# Designing a minibinder for a Psychrobacter Panacea domain protein

The target is a Panacea domain-containing protein from an unclassified Psychrobacter, possibly a single domain of it.

Target sequence: MTTSAKVIANAFIERSHAESKPLSNMQLQKLVYIANGFCLALLDKPLYYEETYAWTYGPLIKPLYSSLMSYGSNNITSTIPISPYEDRIDLNEEKIINYVWSKYSDMSAYKLSDLTHQAGTPWDITWRNNDYGMIDNNVIADYYKTLINVITQQSN

Starting binder sequence: SELIEKGKKALEKYYKWRKNGKDKKIRKELWEEFRELMKKFLKSKSEEEKEFAVYLLESIAELV

Modelled complex:
Amino acid sequence: MTTSAKVIANAFIERSHAESKPLSNMQLQKLVYIANGFCLALLDKPLYYEETYAWTYGPLIKPLYSSLMSYGSNNITSTIPISPYEDRIDLNEEKIINYVWSKYSDMSAYKLSDLTHQAGTPWDITWRNNDYGMIDNNVIADYYKTLINVITQQSN
Amino acid sequence: SELIEKGKKALEKYYKWRKNGKDKKIRKELWEEFRELMKKFLKSKSEEEKEFAVYLLESIAELV
């Protein structure tokens, strides 16, 4: 069963605490969105059940954003309270979160925003057709399948 | 599956590379092998192969 974006966000917040790597609300929005992209690409299923929308500074998951608004621009210090009925992440979803954390956790909110709303991204495609519109998961899946090929081409 | 077996062999090479000084030429060869494998995994309809692809990507995060 697909879980809430808050459960996914808490998995990142826990890593943030364990590694002493602070996160803002905006960084967390983008990390959760990016993890959904890899989940759609690799497992052909969404990581969370909420809809993702195109907003001025990139993709946004509205209920997750609202849950953290009290922090403003400050770093997140606590996990988000979760209903006992929310499904837990499974082992494969955990591996995706680990991968996303390893590659993206050091990026600033500005860098993550830039990466997720550049030309050709799912945000851009959606924004051009209907600004503030819902980003279709099929568009996200196709983009992240392409992204994985580009990632595997990068060398040091 | 044959694809999973190729992935397992690539992982064996990756772990040897990590333990043996992370040679830059071998790294490039591994990266190219991984790239070709991932293209095939991303087209798979097998749940087992999809799950292995997640495991593979996480396992070689340092490489990519």

All structures and outcomes here are computed predictions, and none has been measured in an experiment.

## Binder helix 2 and the start of helix 3

What happens when the starting binder takes R35A and E47Q together?

The pair is predicted to boost binding, and it becomes the best design so far. In helix 2, A35 lies against target T152 and Q153 just as the arginine does, so those contacts apparently need no long, charged side chain. Position 47, in helix 3, has no lasting contact before or after. Neither change can be credited alone.

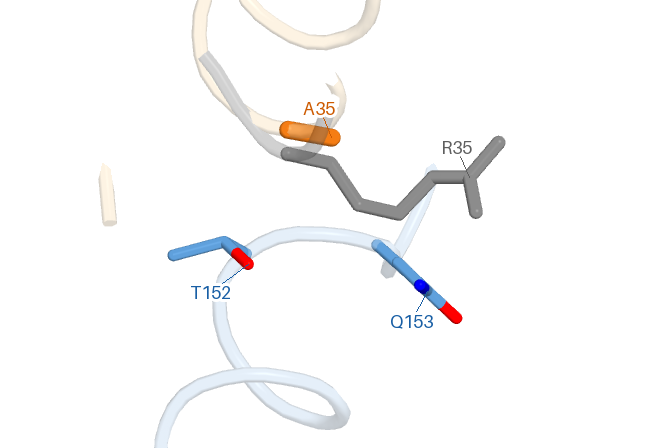
R35A beside target T152 and Q153, with the old side chain in gray, the new one in orange and target residues in blue. Each close-up shows one of several predicted models, with close polar atoms joined by dashes; the discussion ignores those that don't recur across predictions.

How does reversing a charge in helix 3, with E51K, affect the binder?

It scores far below the best design so far. Binder E51 rests on target N92 and hydrogen-bonds to it, whereas the lysine version cannot be placed reliably on the target. A positive charge may be unwelcome here, with target K95 nearby.

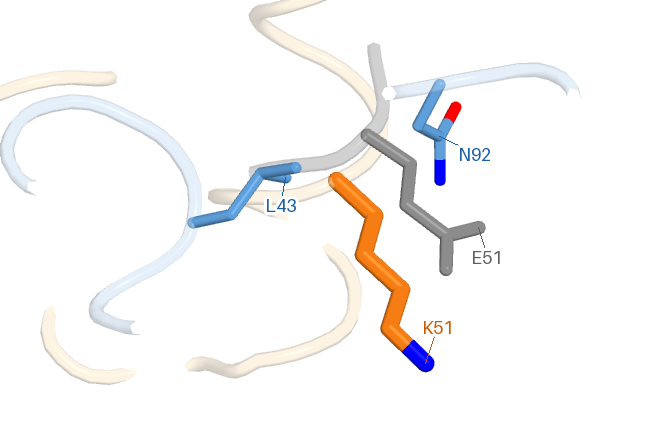
E51K with target L43 and N92.

What does A35T do?

It is predicted to diminish binding. Threonine keeps the contacts with target T152 and Q153, while binder R27 gains a hydrogen bond to the backbone of target S155 and binder M38 meets target I148. These gains do not explain the decline. Threonine's branched side chain may suit the helix less well than alanine does.

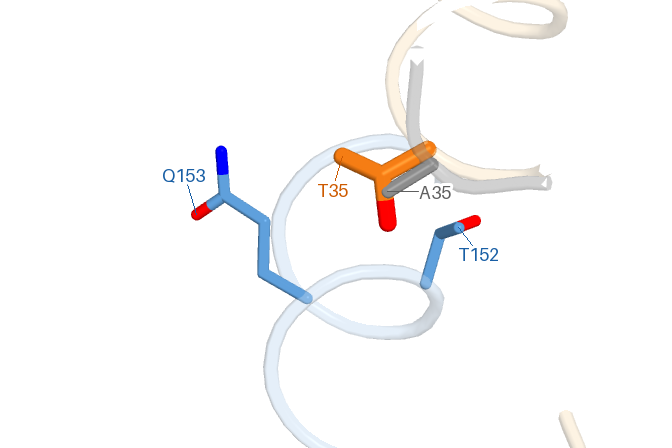
A35T with target T152 and Q153.

## The binder's tail and the length of helix 2

How does the binder fare with E51D and V64M?

It is predicted to bind much worse. In the best design so far, E51 bonds to target N92, and the terminal V64 touches target Y99 and bonds through its backbone to K103. With both changed, the model finds no dependable arrangement. Aspartate may be too short, or methionine too long, but this step cannot separate the two.

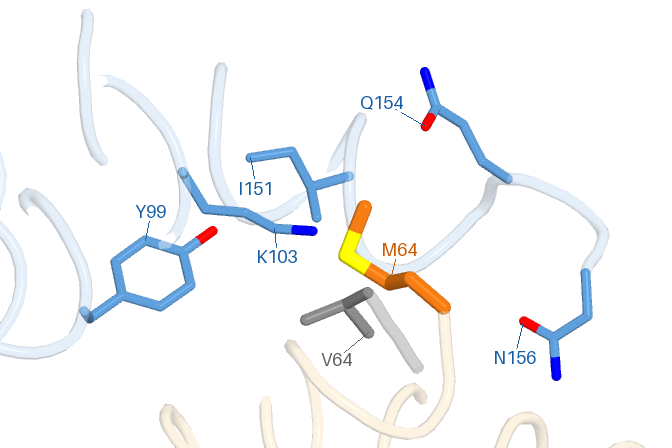
V64M with target Y99, K103 and I151.

What comes of putting two aromatic residues into helix 2, K39W and L42F?

The pair is predicted to be very harmful. Binder W39 lies against target N149, which the lysine only brushes, and F42 adds target K145 to the leucine's contact with I148. However, binder R27 leaves target N156 and binder M38 leaves target T152. The rings may be pushing the rest of the helix out of position.

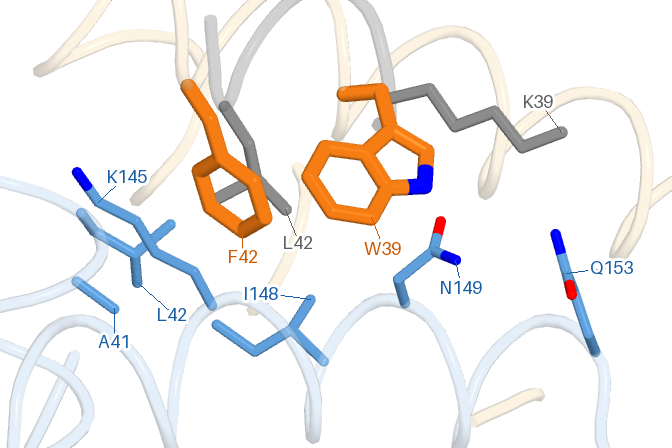
L42F and K39W with target K145, I148, N149 and Q153.

And if the same positions take K39I and L42Y?

This design also scores far below the best design so far. The light touch of binder K39 on target N149 and Q153, and the contact of binder L42 with I148, give way to an uncertain placement. An aromatic ring at 42 is common to this step and the previous one, though both also remove the lysine at 39.

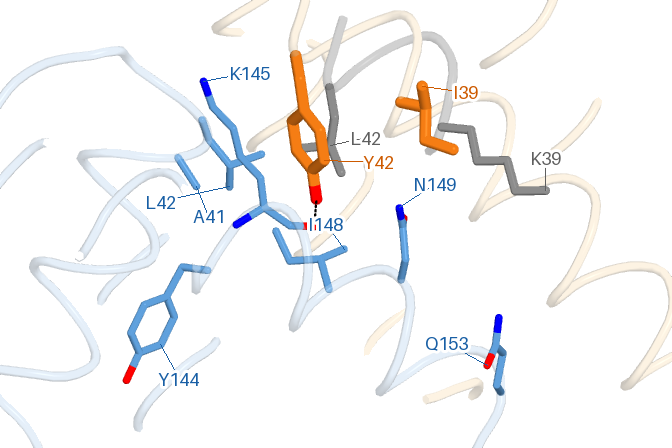
L42Y and K39I with target K145, I148, N149 and Q153.

What is the effect of R27K, which keeps the positive charge?

It is predicted to diminish binding sharply. Binder R27, in helix 2, lies against N156 at the target's very end, and with lysine the complex is no longer modelled with confidence. Arginine's broad, flat tip may matter more than its charge, although so peripheral a contact hardly explains the size of the loss.

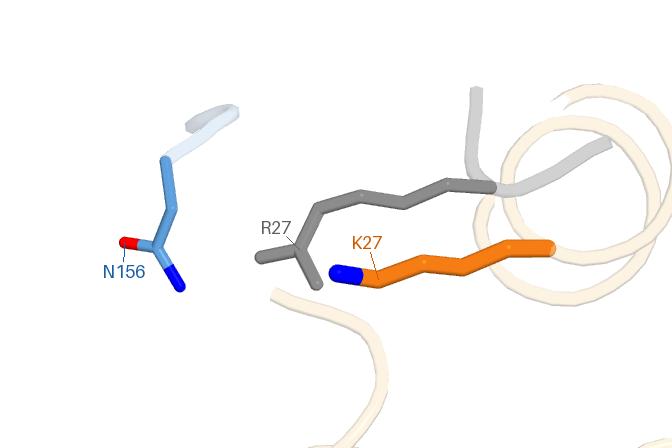
R27K with target N156.

Where do L42I and V64I leave the design?

They are predicted to be harmless but no improvement, so neither is kept. Binder I42 holds on to target I148 and adds K145, and binder M38 also reaches I148. I64 keeps the backbone bond to target K103 while trading Y99 for I151. Both positions seem to accept a similar aliphatic side chain.

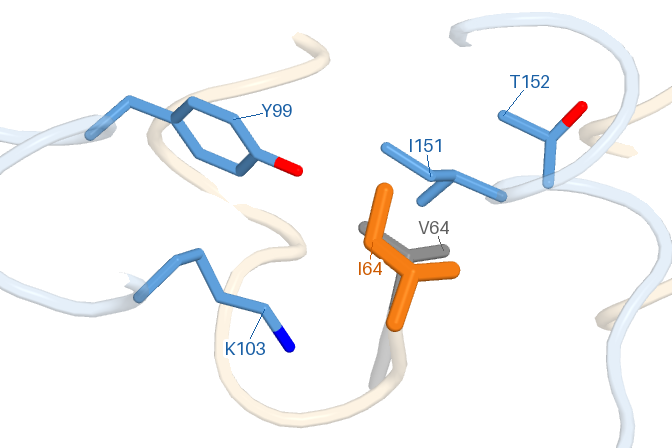
V64I with target Y99, K103, I151 and T152.

What about L42Y combined with Y55L in helix 3?

The combination is predicted to bind far worse. Beforehand, binder L42 contacts target I148 and binder Y55 lies along target K95; afterwards, no trustworthy binding mode emerges. Every design with a ring at 42 has done badly while isoleucine is tolerated, which suggests limited room, though a second change is always present.

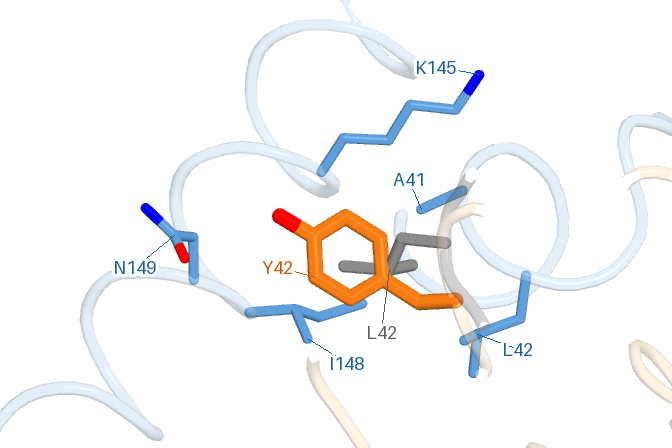
L42Y with target A41, L42, K145 and I148.

How does an acidic side chain, A35E, do on helix 2?

It is predicted to be very harmful. Glutamate keeps target Q153 but loses T152. Elsewhere, binder V54 parts from target N92, while binder M38 gains I148. Since threonine also does worse than alanine, this spot probably prefers a small side chain that lets the helix sit close.

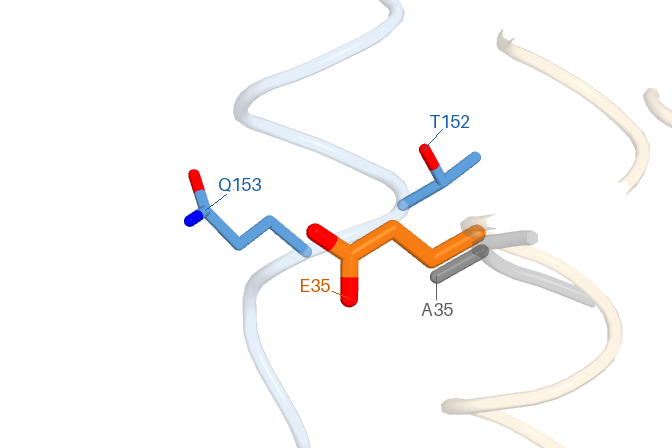
A35E with target T152 and Q153.

## Helix 3 and the target helix that begins at N92

What follows from E51L together with L63S in the tail?

The design scores about level with the best design so far and is not adopted. Binder L51 still touches target N92, without the hydrogen bond, and S63 loses the leucine's faint contact with target N156. Binder E58 gains a salt bridge to target K95, while binder V54, Y55 and V64 lose their links to N92, K95 and K103, respectively. The hydrogen bond at 51 thus appears dispensable, at least in this combination.

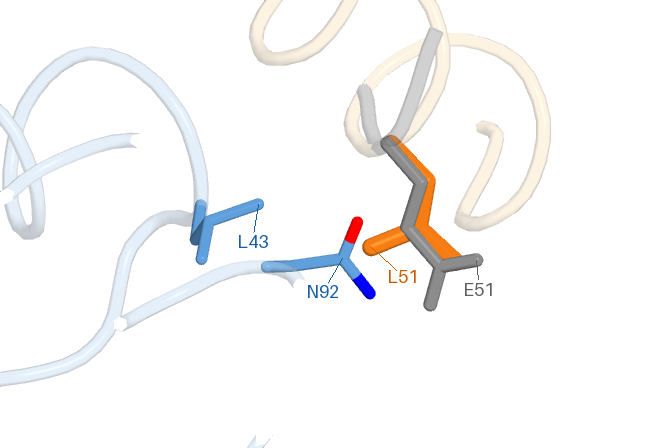
E51L with target L43 and N92.

How do Y55Q and L57Y work out in the middle of helix 3?

They are predicted to diminish binding. Binder L57 sits against target F38 and Y99. Tyrosine keeps these, adds target L42, I148 and T152, and hydrogen-bonds to Y99, while binder I60 settles on T152. But Q55 only grazes target K95, binder E51 and E58 lose their hydrogen bonds to N92 and N98, and binder R27 leaves N156. The larger ring may gain contacts at its neighbors' expense, though Y55Q could also be responsible.

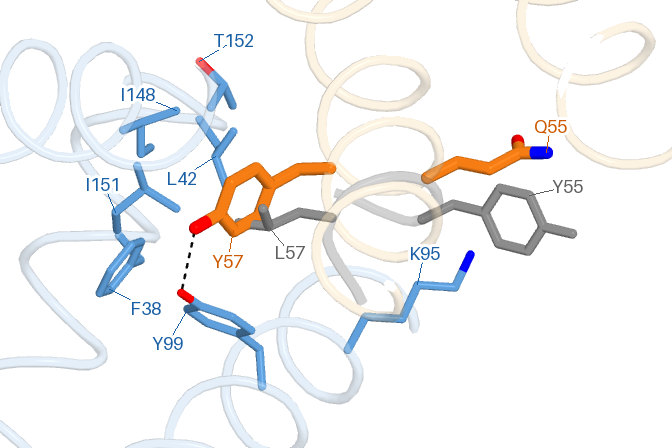
L57Y and Y55Q with target F38, L42, K95, Y99 and I148.

What does replacing a glutamate on the same helix, E58I, bring?

It is predicted to be helpful, and it is carried forward in the new best design so far. Isoleucine gives up the contact and hydrogen bond with target N98 but stays on K95, plausibly against the nonpolar stem of that lysine. Binder M38 gains target I148, binder L42 meets the target's own L42, and binder L63 reaches Y99. Binder V54 and Y55 lose N92 and K95, and A61 loses its backbone bond to K103. On balance, nonpolar packing seems worth more here than the hydrogen bonds surrendered.

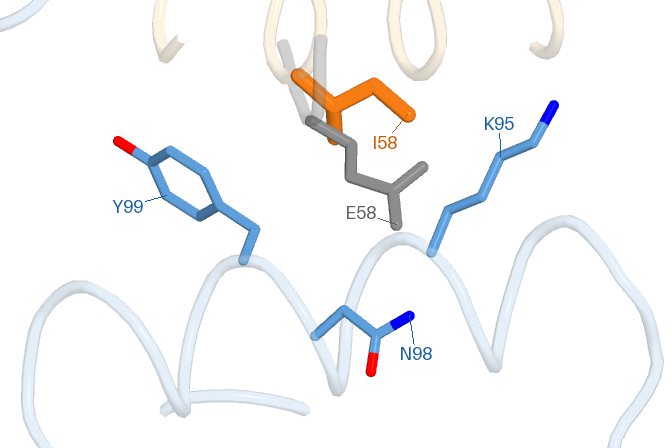
E58I with target K95, N98 and Y99.

## The face toward the target's C terminus

How does this design respond to W31K in helix 2 and I60F in helix 3?

It is predicted to bind much worse. Binder W31 only skims target T152 and Q154, and lysine is similarly loose near T152, S155 and N156. F60 presses on target I151 and T152, where isoleucine makes only slight contact with T152. Meanwhile, binder L42 loses target L42, and binder L63 loses Y99 and S102. The added ring may wedge these surfaces apart.

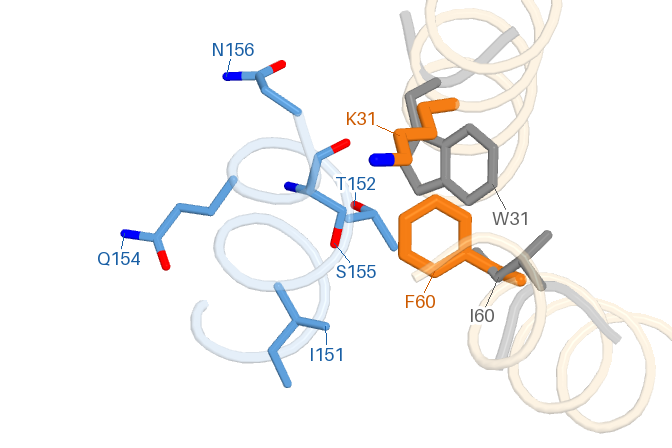
W31K and I60F with target I151, T152, Q154, S155 and N156.

And when W31K is paired with A61H?

The pair scores below the best design so far. Binder K31 hydrogen-bonds to the backbone of target I151 and Q154 and lies against Q154 and S155. H61 has a weaker touch on target Y99 than alanine has, and although binder I58 picks up Y99, binder L63 comes away from Y99 and S102. The new polar bonds apparently do not make up for the lost packing.

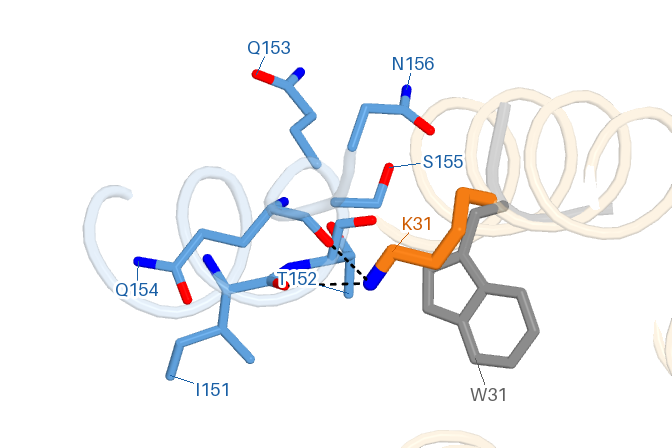
W31K with target I151, Q154 and S155.

What does adding a hydroxyl group to helix 2, through F34Y, do?

It is predicted to diminish binding greatly. Binder F34 has no persistent target contact, whereas tyrosine reaches target T152, and binder W31 gains a bond to that residue's backbone. Yet binder L42 separates from target L42, and binder L63 from Y99 and S102. The hydroxyl may shift how the binder sits, or disturb packing between its own helices.

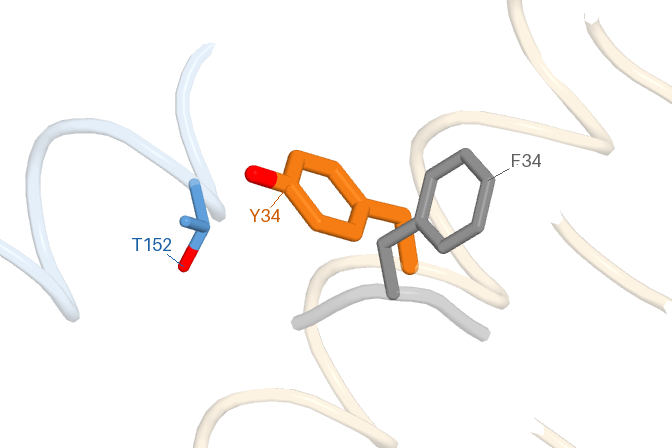
F34Y with target T152.

How does W31K perform by itself?

It is predicted to be harmful. In place of tryptophan's glancing contacts, lysine bonds to the backbone of target Q154 and rests on S155, but binder L63 again loses target Y99 and S102. Tryptophan may help by supporting the binder's shape. This change alone could account for the decline seen with A61H, while the steeper fall with I60F suggests an extra cost from that ring.

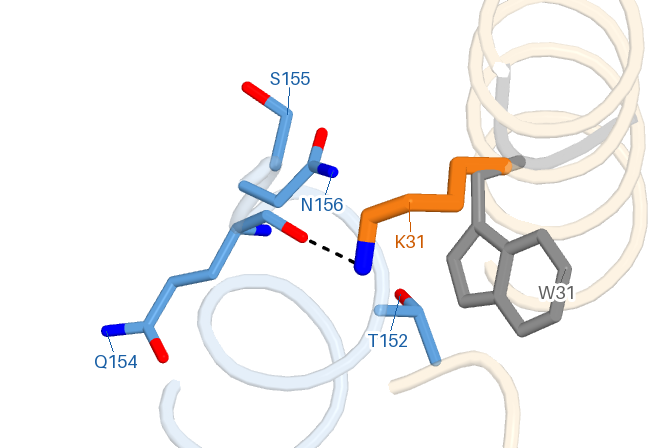
W31K with target T152, Q154, S155 and N156.

## What the target wants from a binder

The best design overall carries R35A, E47Q and E58I. It is predicted to bind far better than the starting binder, and its interface is modelled with confidence.

Final binder sequence: SELIEKGKKALEKYYKWRKNGKDKKIRKELWEEFAELMKKFLKSKSQEEKEFAVYLLISIAELV

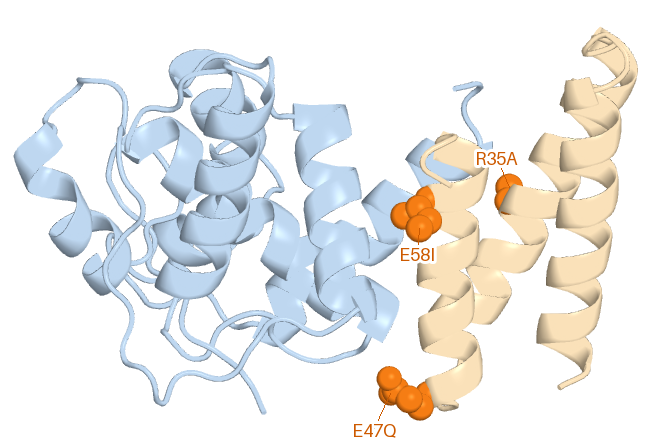
The whole final complex, with the target in pale blue, the binder in pale orange and the side chains that differ from the start as orange spheres.

The predictions favor a largely aliphatic contact surface. Binder M38 and L42 cover target I148, V54 meets target L42, L43 and I96, and L57 sits on F38 and Y99. Isoleucine is preferred to glutamate at 58, against target K95. Binder A61 and L63 also rest on Y99, and every design that loses L63's contact with Y99 and S102 scores lower.

Around the edges, the predictions favor a small alanine at 35, facing target T152 and Q153, and arginine at 27, near the target's tail. Binder K50 keeps a salt bridge to target D44, though it is never varied. Position 51, against target N92, suits glutamate and appears to tolerate leucine. Binder W31 and F34 are worth keeping despite their scant target contact.

The changes to avoid are lysine at 27, 31 or 51, threonine or glutamate at 35, and tyrosine at 34. New aromatic rings at 42, 57 and 60 also look unfavorable, although they appear only in paired changes. Extra contacts at one position repeatedly come with worse predicted binding when the rest of the interface loosens.